# Fitting a nanobody to a cytidyltransferase-like domain

A protein surface that mixes oily side chains with charged ones poses an awkward problem: a binder must cover the hydrophobic parts without stranding polar groups away from water. This site, on a bacterial cytidyltransferase-like domain-containing protein, presented such a mixture across its helices and loops.

The target sequence: MAKALVFGTFDVLHEGHKFFLTKAKELADELIAVVALDEYVEMIKKKKPVEDQYQRMENVRKTGIANEVVLSDKEIGTYIIVKEKNPDVIAFGYDQSELAEDFINWIKDNNLNIKTAVIDPFHPEQYKSSLLSK

The starting nanobody: EVQLVESGGGLVQAGGSLRLFCAASGFTVSSSHIAWLRQAPGKRREWVALIRSDGYTNYADSVKDRFTISRDNAKNTVSLQMNSLKPEDTAIYFCARLTPFFILLWGQGTQVTVSS

Co-folded model of the target and the binder:
């Protein structure tokens, strides 16, 4: 059974998130969604997420797309969740290029057999909501 | 070769100042999120300061108003000015390129020791 893993904040879940999850699910038999911790989102963004990490997880679960929804590692850079879940493929959004680069280097450094994929955005020009909070 | 190299650490008396530098090669700091983290003996690594690619800065509460992160795009470096140093600031300081999930790249770290 092939497993796919994706990362996201998934704050105020919208059609773009659902498209991303759906396309990631198409890559494998099972999809695991990893949700960013409030602490790390707050560190990097100018403001707190609208919804806390547990609400963001529940919103992803309610889509019924992902087979499993988990929080990211408590200590940034440990890769524990990737090691524990042992996915066959990790899928990235087109706006996650830095994350993809890090993971490719990590795969090389650890001689792992994990594939990567980049998922194109859902009709970004059809979202007048490109003005929505991201 | 892609790397980050920290420098500027040392021994300083409480109340003193140090300036740390992080030199990047193989990528551009201006298009990256760069943070300083630190690890004191027996403690977890903790973030200290962040500068985002768009220039936004953020600080841990413990260092706010004492530390200033800045970027020199021409030299491809990030620096951390540390003022009013306390013994509690004693740690190995790491420069890192990061996302909310992963540290993309670490430096080797530079030791800062603050004596009373």
């Amino acid at each position: 059974m092939a497993k796919a893993l994706v990362f996201g904040t998934f704050d105020v879940l919208h059609e773009g998130h659902k498209f991303f999850l759906t396309k990631a699910k198409e890559l494998a038999d099972e999809l695991i969604a990893v949700v960013a911790l409030d602490e790390y989102v707050e560190m990097i963004k100018k403001k707190k997420p609208v919804e806390d990490q547990y609400q963001r997880m529940e919103n992803v679960r309610k889509t019924g797309i992902a087979n499993e929804v988990v929080l990211s590692d408590k200590e940034i850079g440990t890769y524990i969740i990737v090691k524990e879940k042992n996915p066959d493929v990790i899928a990235f959004g087109y706006d996650q290029s830095e994350l993809a680069e890090d993971f490719i280097n990590w795969i090389k450094d650890n001689n792992l057999n994990i594939k990567t994929a980049v998922i194109d955005p859902f009709h970004p020009e059809q979202y007048k909501s490109s003005l929505l909070s991201k | 070769e892609v790397q980050l190299v920290e420098s500027g650490g040392g021994l300083v008396q409480a109340g003193g100042s140090l300036r740390l530098f992080c030199a990047a090669s193989g990528f551009t700091v201006s298009s990256s999120h760069i943070a300083w983290l630190r690890q004191a003996p027996g403690k977890r690594r903790e973030w200290v300061a962040l500068i985002r690619s768009d220039g936004y800065t953020n600080y841990a509460d413990s260092v706010k108003d004492r530390f200033t992160i800045s970027r020199d795009n021409a030299k491809n470096t990030v620096s951390l000015q540390m003022n009013s140093l306390k013994p509690e600031d004693t740690a190995i300081y790491f420069c890192a390129r990061l996302t909310p999930f992963f540290i993309l790249l670490w430096g080797q770290g530079t030791q800062v020791t603050v004596s009373s």

All structures and outcomes here were computed, and none was confirmed by experiment. Residues are numbered sequentially along each chain, without an antibody numbering scheme.

Initially, the nanobody's second binding loop, CDR2, lay against target Met43 and Ile44 near a helix end. Its third loop, CDR3, reached target Phe7, Tyr79 and Leu99. Each candidate was made from, and compared with, the best design so far, called the reference.

## CDR2 and the helix end

The CDR2 change p.Tyr56Glu left predicted binding about unchanged. The tyrosine had rested against target Lys46, and glutamate formed a salt bridge with it instead, while binder Thr57 and Asn58 also gained contacts there. The two arrangements seemed of similar value, and the starting design remained the reference.

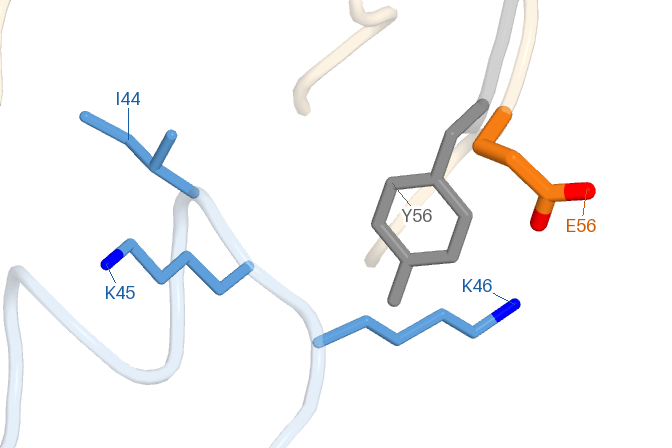
The change p.Tyr56Glu near target Lys46, with the old side chain gray, the new one orange and target residues blue. In every panel, a dashed line is a polar contact in that particular model; the discussion ignores those that don't recur across predictions.

In the same loop, p.Arg52Trp was predicted to be damaging. Arginine had hydrogen-bonded to the backbone of target Ile44. The variant could not be placed reliably, so a poor fit for the bulky ring was only a possible explanation.

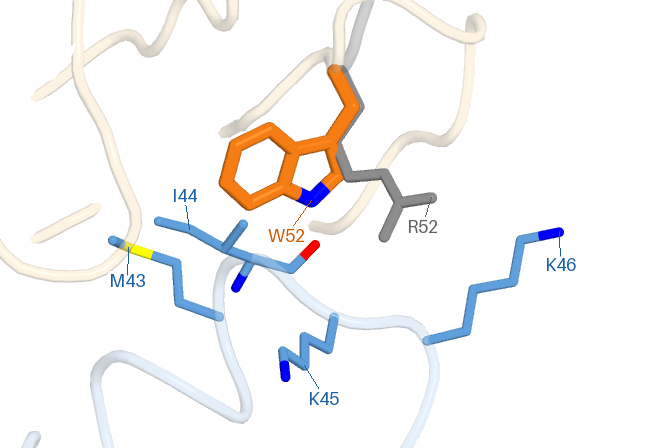
The change p.Arg52Trp, overlaid on the earlier pose beside target Met43 to Lys46.

With p.Arg52Leu, the candidate scored below the reference. Its position on the target was also uncertain, though a leucine side chain cannot donate the hydrogen bond that arginine had supplied.

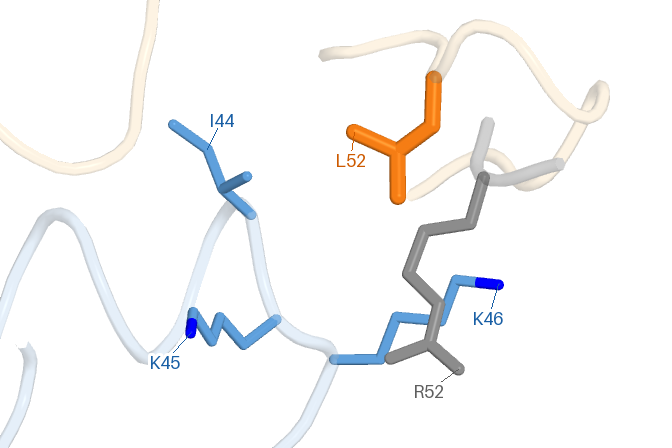
The change p.Arg52Leu beside target Ile44, Lys45 and Lys46.

Pairing p.Ser31Tyr in CDR1 with p.Leu50Trp in CDR2 reduced predicted binding. Binder Ser31 had only grazed target Glu98, whereas Leu50 had nestled against target Met43 and Ile44. Tryptophan may have crowded that patch, but no dependable complex emerged, and neither change was tested alone.

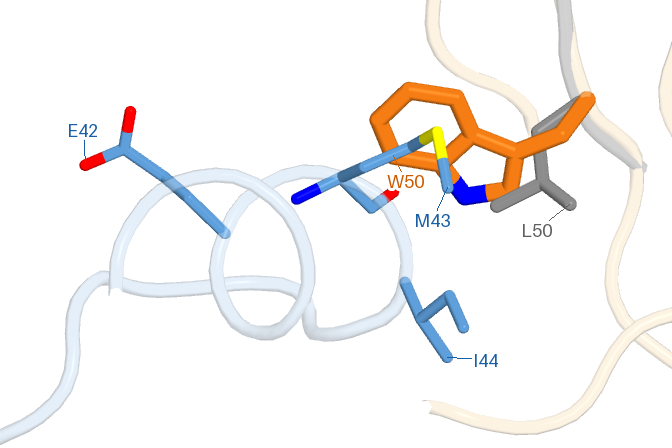
The change p.Leu50Trp, overlaid on the earlier pose near target Met43 and Ile44.

## CDR3 and the neighboring loops

Together, the CDR3 changes p.Ile103Arg and p.Leu104Pro were expected to give a weaker binder. Binder Ile103 had touched target Ile76 and made a backbone hydrogen bond to target Tyr79, while binder Leu104 lay against target Asp102. The new binding geometry was unresolved. Either the added charge or proline's constrained backbone could have disturbed this stretch.

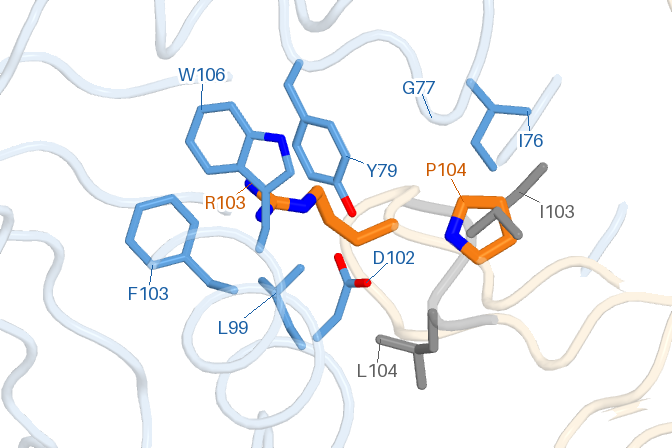
The changes p.Ile103Arg and p.Leu104Pro, overlaid on the earlier pose near target Ile76, Tyr79 and Asp102.

Another CDR3 pair, p.Pro100Val and p.Leu104Tyr, was predicted to be tolerated. Valine kept proline's contact with target Ile44 and added target Tyr40, while tyrosine took over leucine's place against target Asp102. With no clear gain, the pair was not kept.

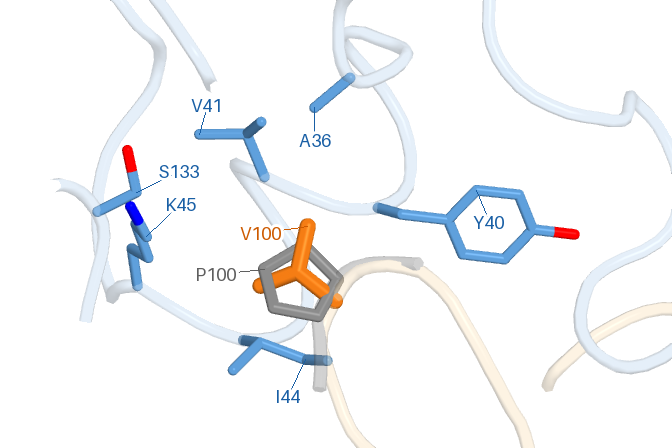
The change p.Pro100Val near target Tyr40 and Ile44.

Back in CDR2, p.Asn58Tyr scored below the reference. Asparagine's compact amide had hydrogen-bonded to the backbone of target Met43. A much longer tyrosine probably could not reproduce that geometry, although the modelled complex was too uncertain to show it.

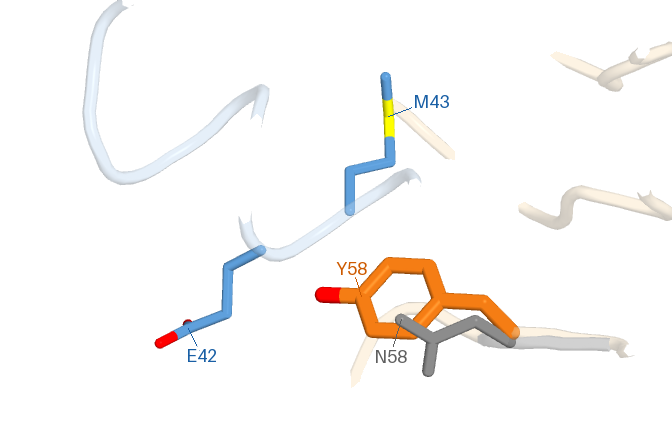
The change p.Asn58Tyr, overlaid on the earlier pose beside target Glu42 and Met43.

Combining p.Ser32Tyr in CDR1 with p.Arg52Lys left predicted binding essentially unchanged. Tyrosine brushed target Glu98 and Glu101, where serine had made no lasting contact. Lysine only skimmed target Ile44, losing the hydrogen bond, and binder Arg45 lost its salt bridge to target Glu75. Set beside tryptophan and leucine, this suggested that a flexible, positive side chain at position 52 mattered more than that particular hydrogen bond. The starting design was still the reference.

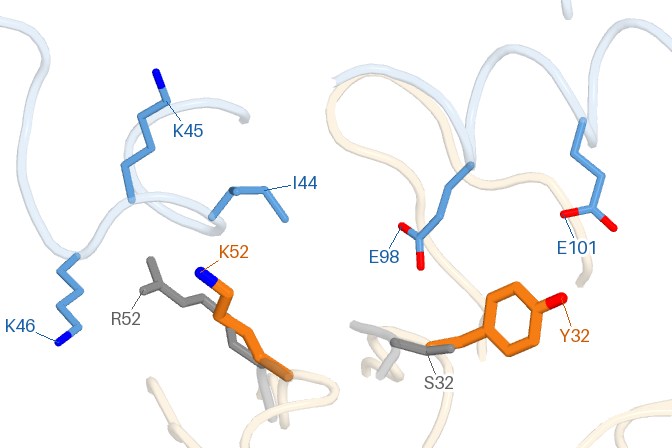
The changes p.Arg52Lys and p.Ser32Tyr with target Ile44, Glu98 and Glu101.

The CDR3 change p.Pro100Leu was predicted to be advantageous and was carried forward. Proline had met only target Ile44, but leucine also reached target Ala36, Tyr40 and Val41. It plausibly filled this hydrophobic recess better than proline or the shorter valine. Elsewhere, binder Trp47 gained contact with target Glu39, and binder Thr99 lost its packing against target Leu99.

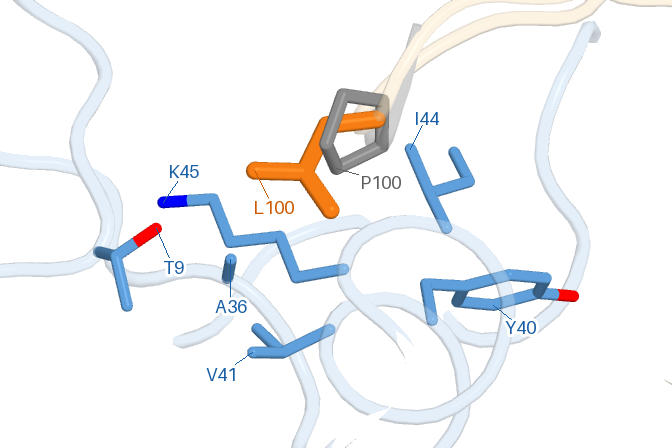
The change p.Pro100Leu among target Ala36, Tyr40, Val41 and Ile44.

Two residues along, p.Phe102Ala improved predicted binding and became part of the reference. Phenylalanine had pressed against target Phe7, Tyr79, Leu99 and Phe103, whereas alanine made only glancing contacts around target Tyr79. Lost packing does not explain a gain, but perhaps the ring had been awkward for the loop to accommodate.

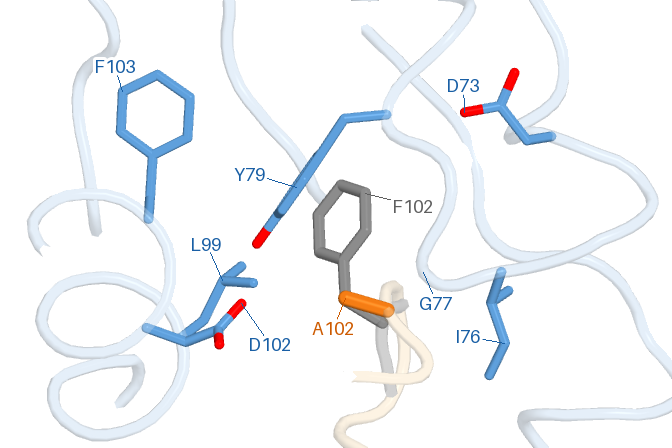
The change p.Phe102Ala near target Tyr79, Leu99 and Phe103.

On its own, p.Ser32Tyr scored level with the reference and was left behind. The serine had no stable partner and the tyrosine scarcely reached target Glu98, consistent with a position on the rim of the interface.

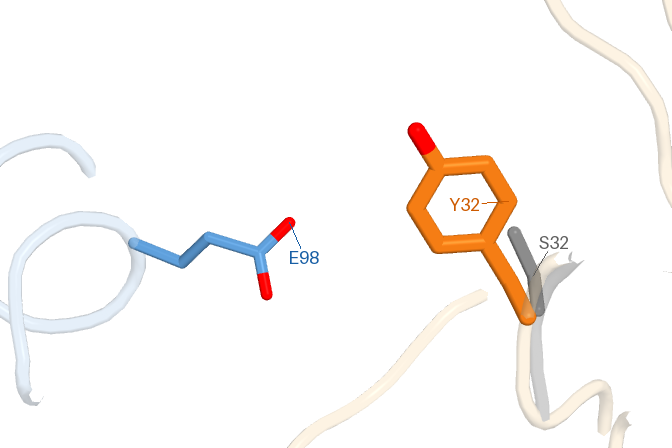
The change p.Ser32Tyr near target Glu98, with the old binder overlaid on the new pose.

In CDR3, p.Ile103Val was expected to make a weaker binder. Isoleucine had sat against target Ile76, which valine, one carbon smaller, hardly reached. In this pose, that extra carbon apparently provided useful hydrophobic contact.

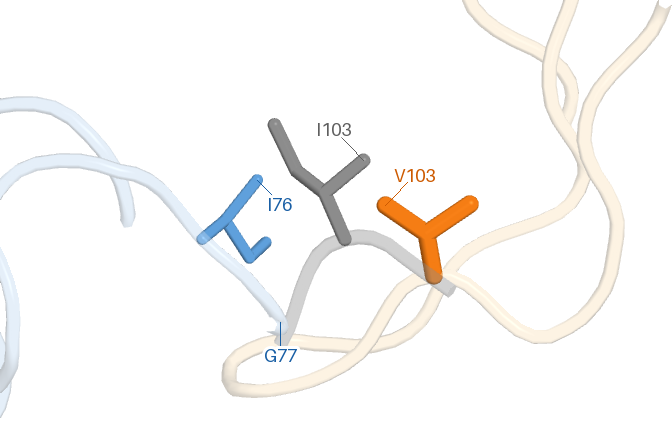
The change p.Ile103Val beside target Ile76 and Gly77.

The CDR2 change p.Ser53Asp reduced predicted binding. Neither residue touched the target consistently, so direct contacts did not explain the result. Longer-range repulsion from acidic target residues such as Glu98 was one possibility.

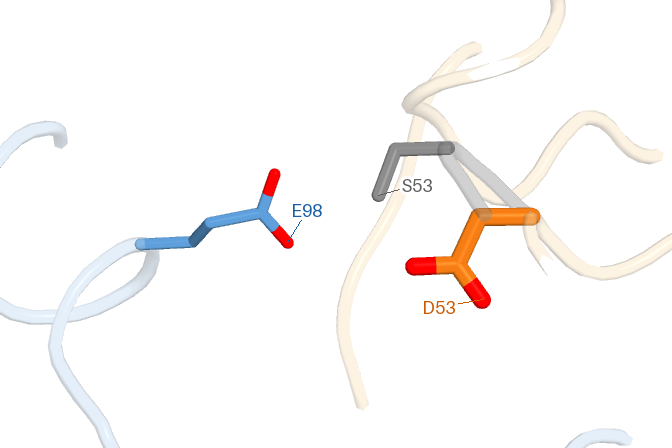
The change p.Ser53Asp with target Glu98.

## CDR3 along target Tyr79 and Asp102

The candidate carrying p.Thr99Asn and p.Leu104Ser scored above the reference and replaced it. Threonine had only brushed target Ile44 and Ile76, but asparagine hydrogen-bonded to target Tyr79 and Asp102 and rested on target Leu99. Serine exchanged leucine's nonpolar contact with target Asp102 for a hydrogen bond and also touched target Tyr79.

The pose shifted as well. Binder Arg97 gained a salt bridge to target Asp102, while binder Arg45 traded its bridge to target Glu75 for contact with target Ile76. Giving the aspartate polar partners probably helped, though neither change could be credited separately.

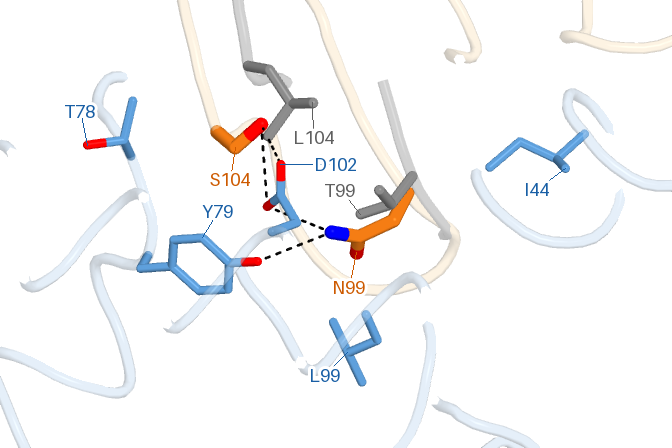
The changes p.Thr99Asn and p.Leu104Ser around target Tyr79, Leu99 and Asp102.

Next, p.Ala102Pro was predicted to be severely damaging. Alanine now lay against target Tyr79, whereas proline met target Tyr40, Asp73, Glu75 and Ile76 and formed a backbone hydrogen bond with target Gly77. The nanobody moved, and its Asn99 lost the hydrogen bonds to target Tyr79 and Asp102. Proline's rigid ring may have reshaped the loop at a cost that the new contacts could not repay.

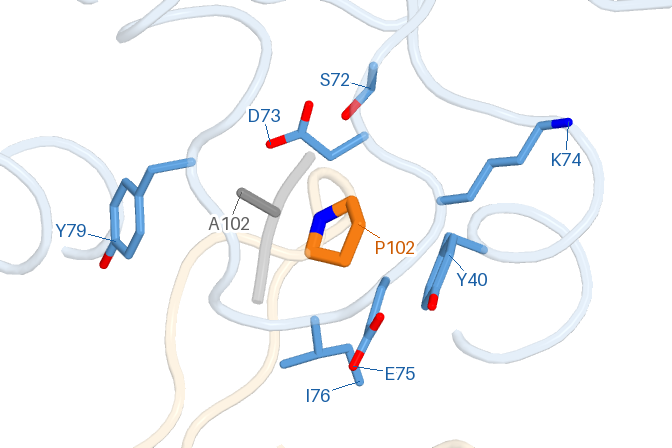
The change p.Ala102Pro with target Tyr40, Asp73, Glu75, Ile76 and Tyr79.

At the base of CDR3, p.Arg97Glu scored far below the reference. The salt bridge to target Asp102 gave way to two negative charges close together, making repulsion a likely cause. Binder Trp106 also lost its hydrogen bond to the backbone of target Gly77.

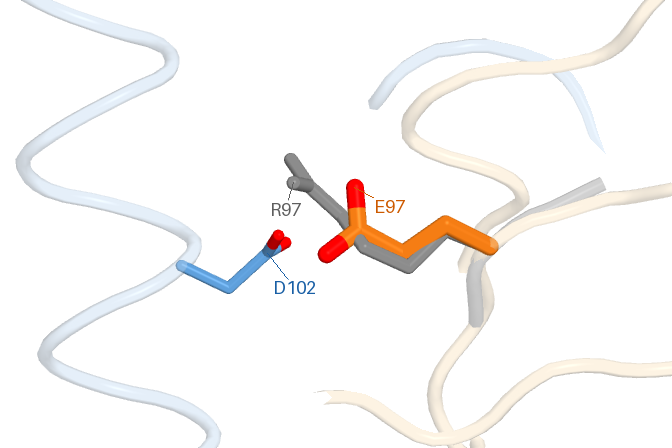
The change p.Arg97Glu beside target Asp102.

Applied to the current reference, p.Ile103Val improved predicted binding and was kept. Since the changes at positions 99 and 104, isoleucine had made only faint contacts and no longer leaned on target Ile76. With valine, the backbone hydrogen-bonded to that of target Tyr79. The same substitution had been damaging earlier, but now there was apparently little packing to lose, and a smaller side chain may have let the backbones approach.

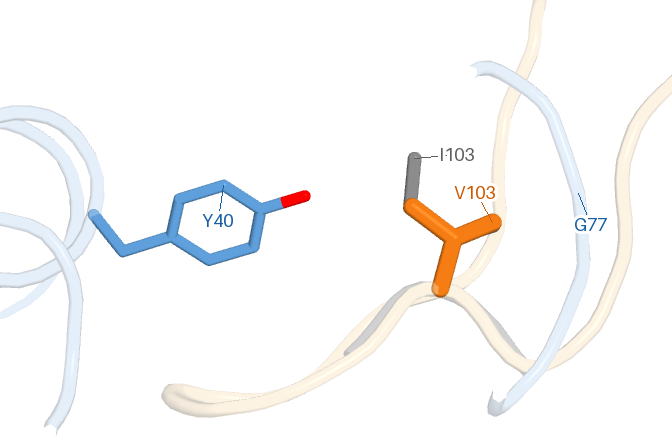
The change p.Ile103Val near target Tyr40 and Gly77.

With p.Ala102Ile, the nanobody was expected to be a much weaker binder. Isoleucine kept alanine's contact with target Tyr79 and added target Asp102 and Phe103. However, binder Arg45 lost its hold on target Lys74, and binder Arg52 its packing against target Ile44. Bulk here seemed to compromise the fit elsewhere, and alanine stayed.

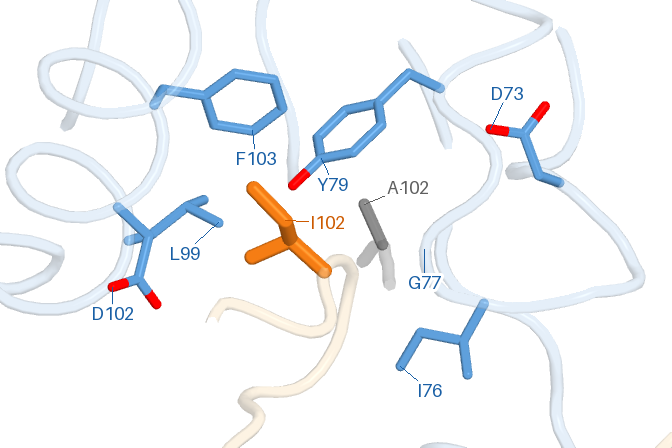
The change p.Ala102Ile among target Tyr79, Asp102 and Phe103.

## The whole interface

The best design combined p.Thr99Asn, p.Pro100Leu, p.Phe102Ala, p.Ile103Val and p.Leu104Ser, all in CDR3. It scored far above the starting nanobody, with a confidently predicted interface.

Its sequence: EVQLVESGGGLVQAGGSLRLFCAASGFTVSSSHIAWLRQAPGKRREWVALIRSDGYTNYADSVKDRFTISRDNAKNTVSLQMNSLKPEDTAIYFCARLNLFAVSLWGQGTQVTVSS

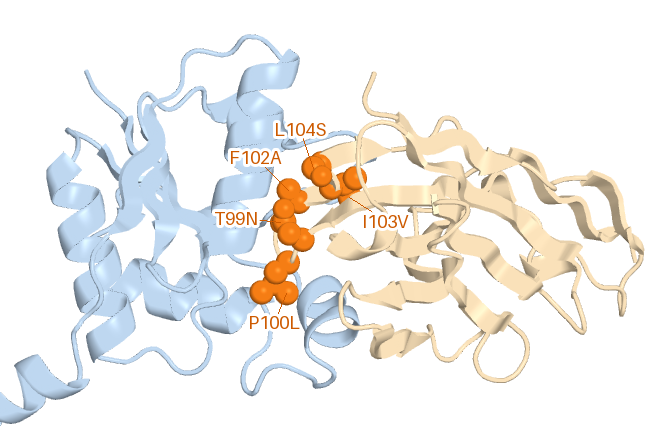
The final complex, with the target pale blue, the binder pale orange and side chains that differ from the start as orange spheres.

The predictions favored hydrophobic side chains around target Met43 and Ile44, supplied by binder Trp47, Leu50 and Leu100. Binder Phe101 covered target Phe7, Gly8, Ala36 and Leu99, though it was never varied. At the helix end, the preferred binder residues were a flexible, positive one at position 52 and asparagine at 58.

Around target Tyr79 and Asp102, the predictions favored polar partners: a positive charge at binder position 97 and small hydrogen-bonding side chains at 99 and 104, tested as a pair. Between them, alanine suited position 102 best, and valine suited 103 only in the shifted pose.

The changes to avoid, by these predictions, were negative charge at binder positions 97 or 53, hydrophobic replacements at 52, tyrosine at 58, and proline or bulk at 102, even when they added contacts.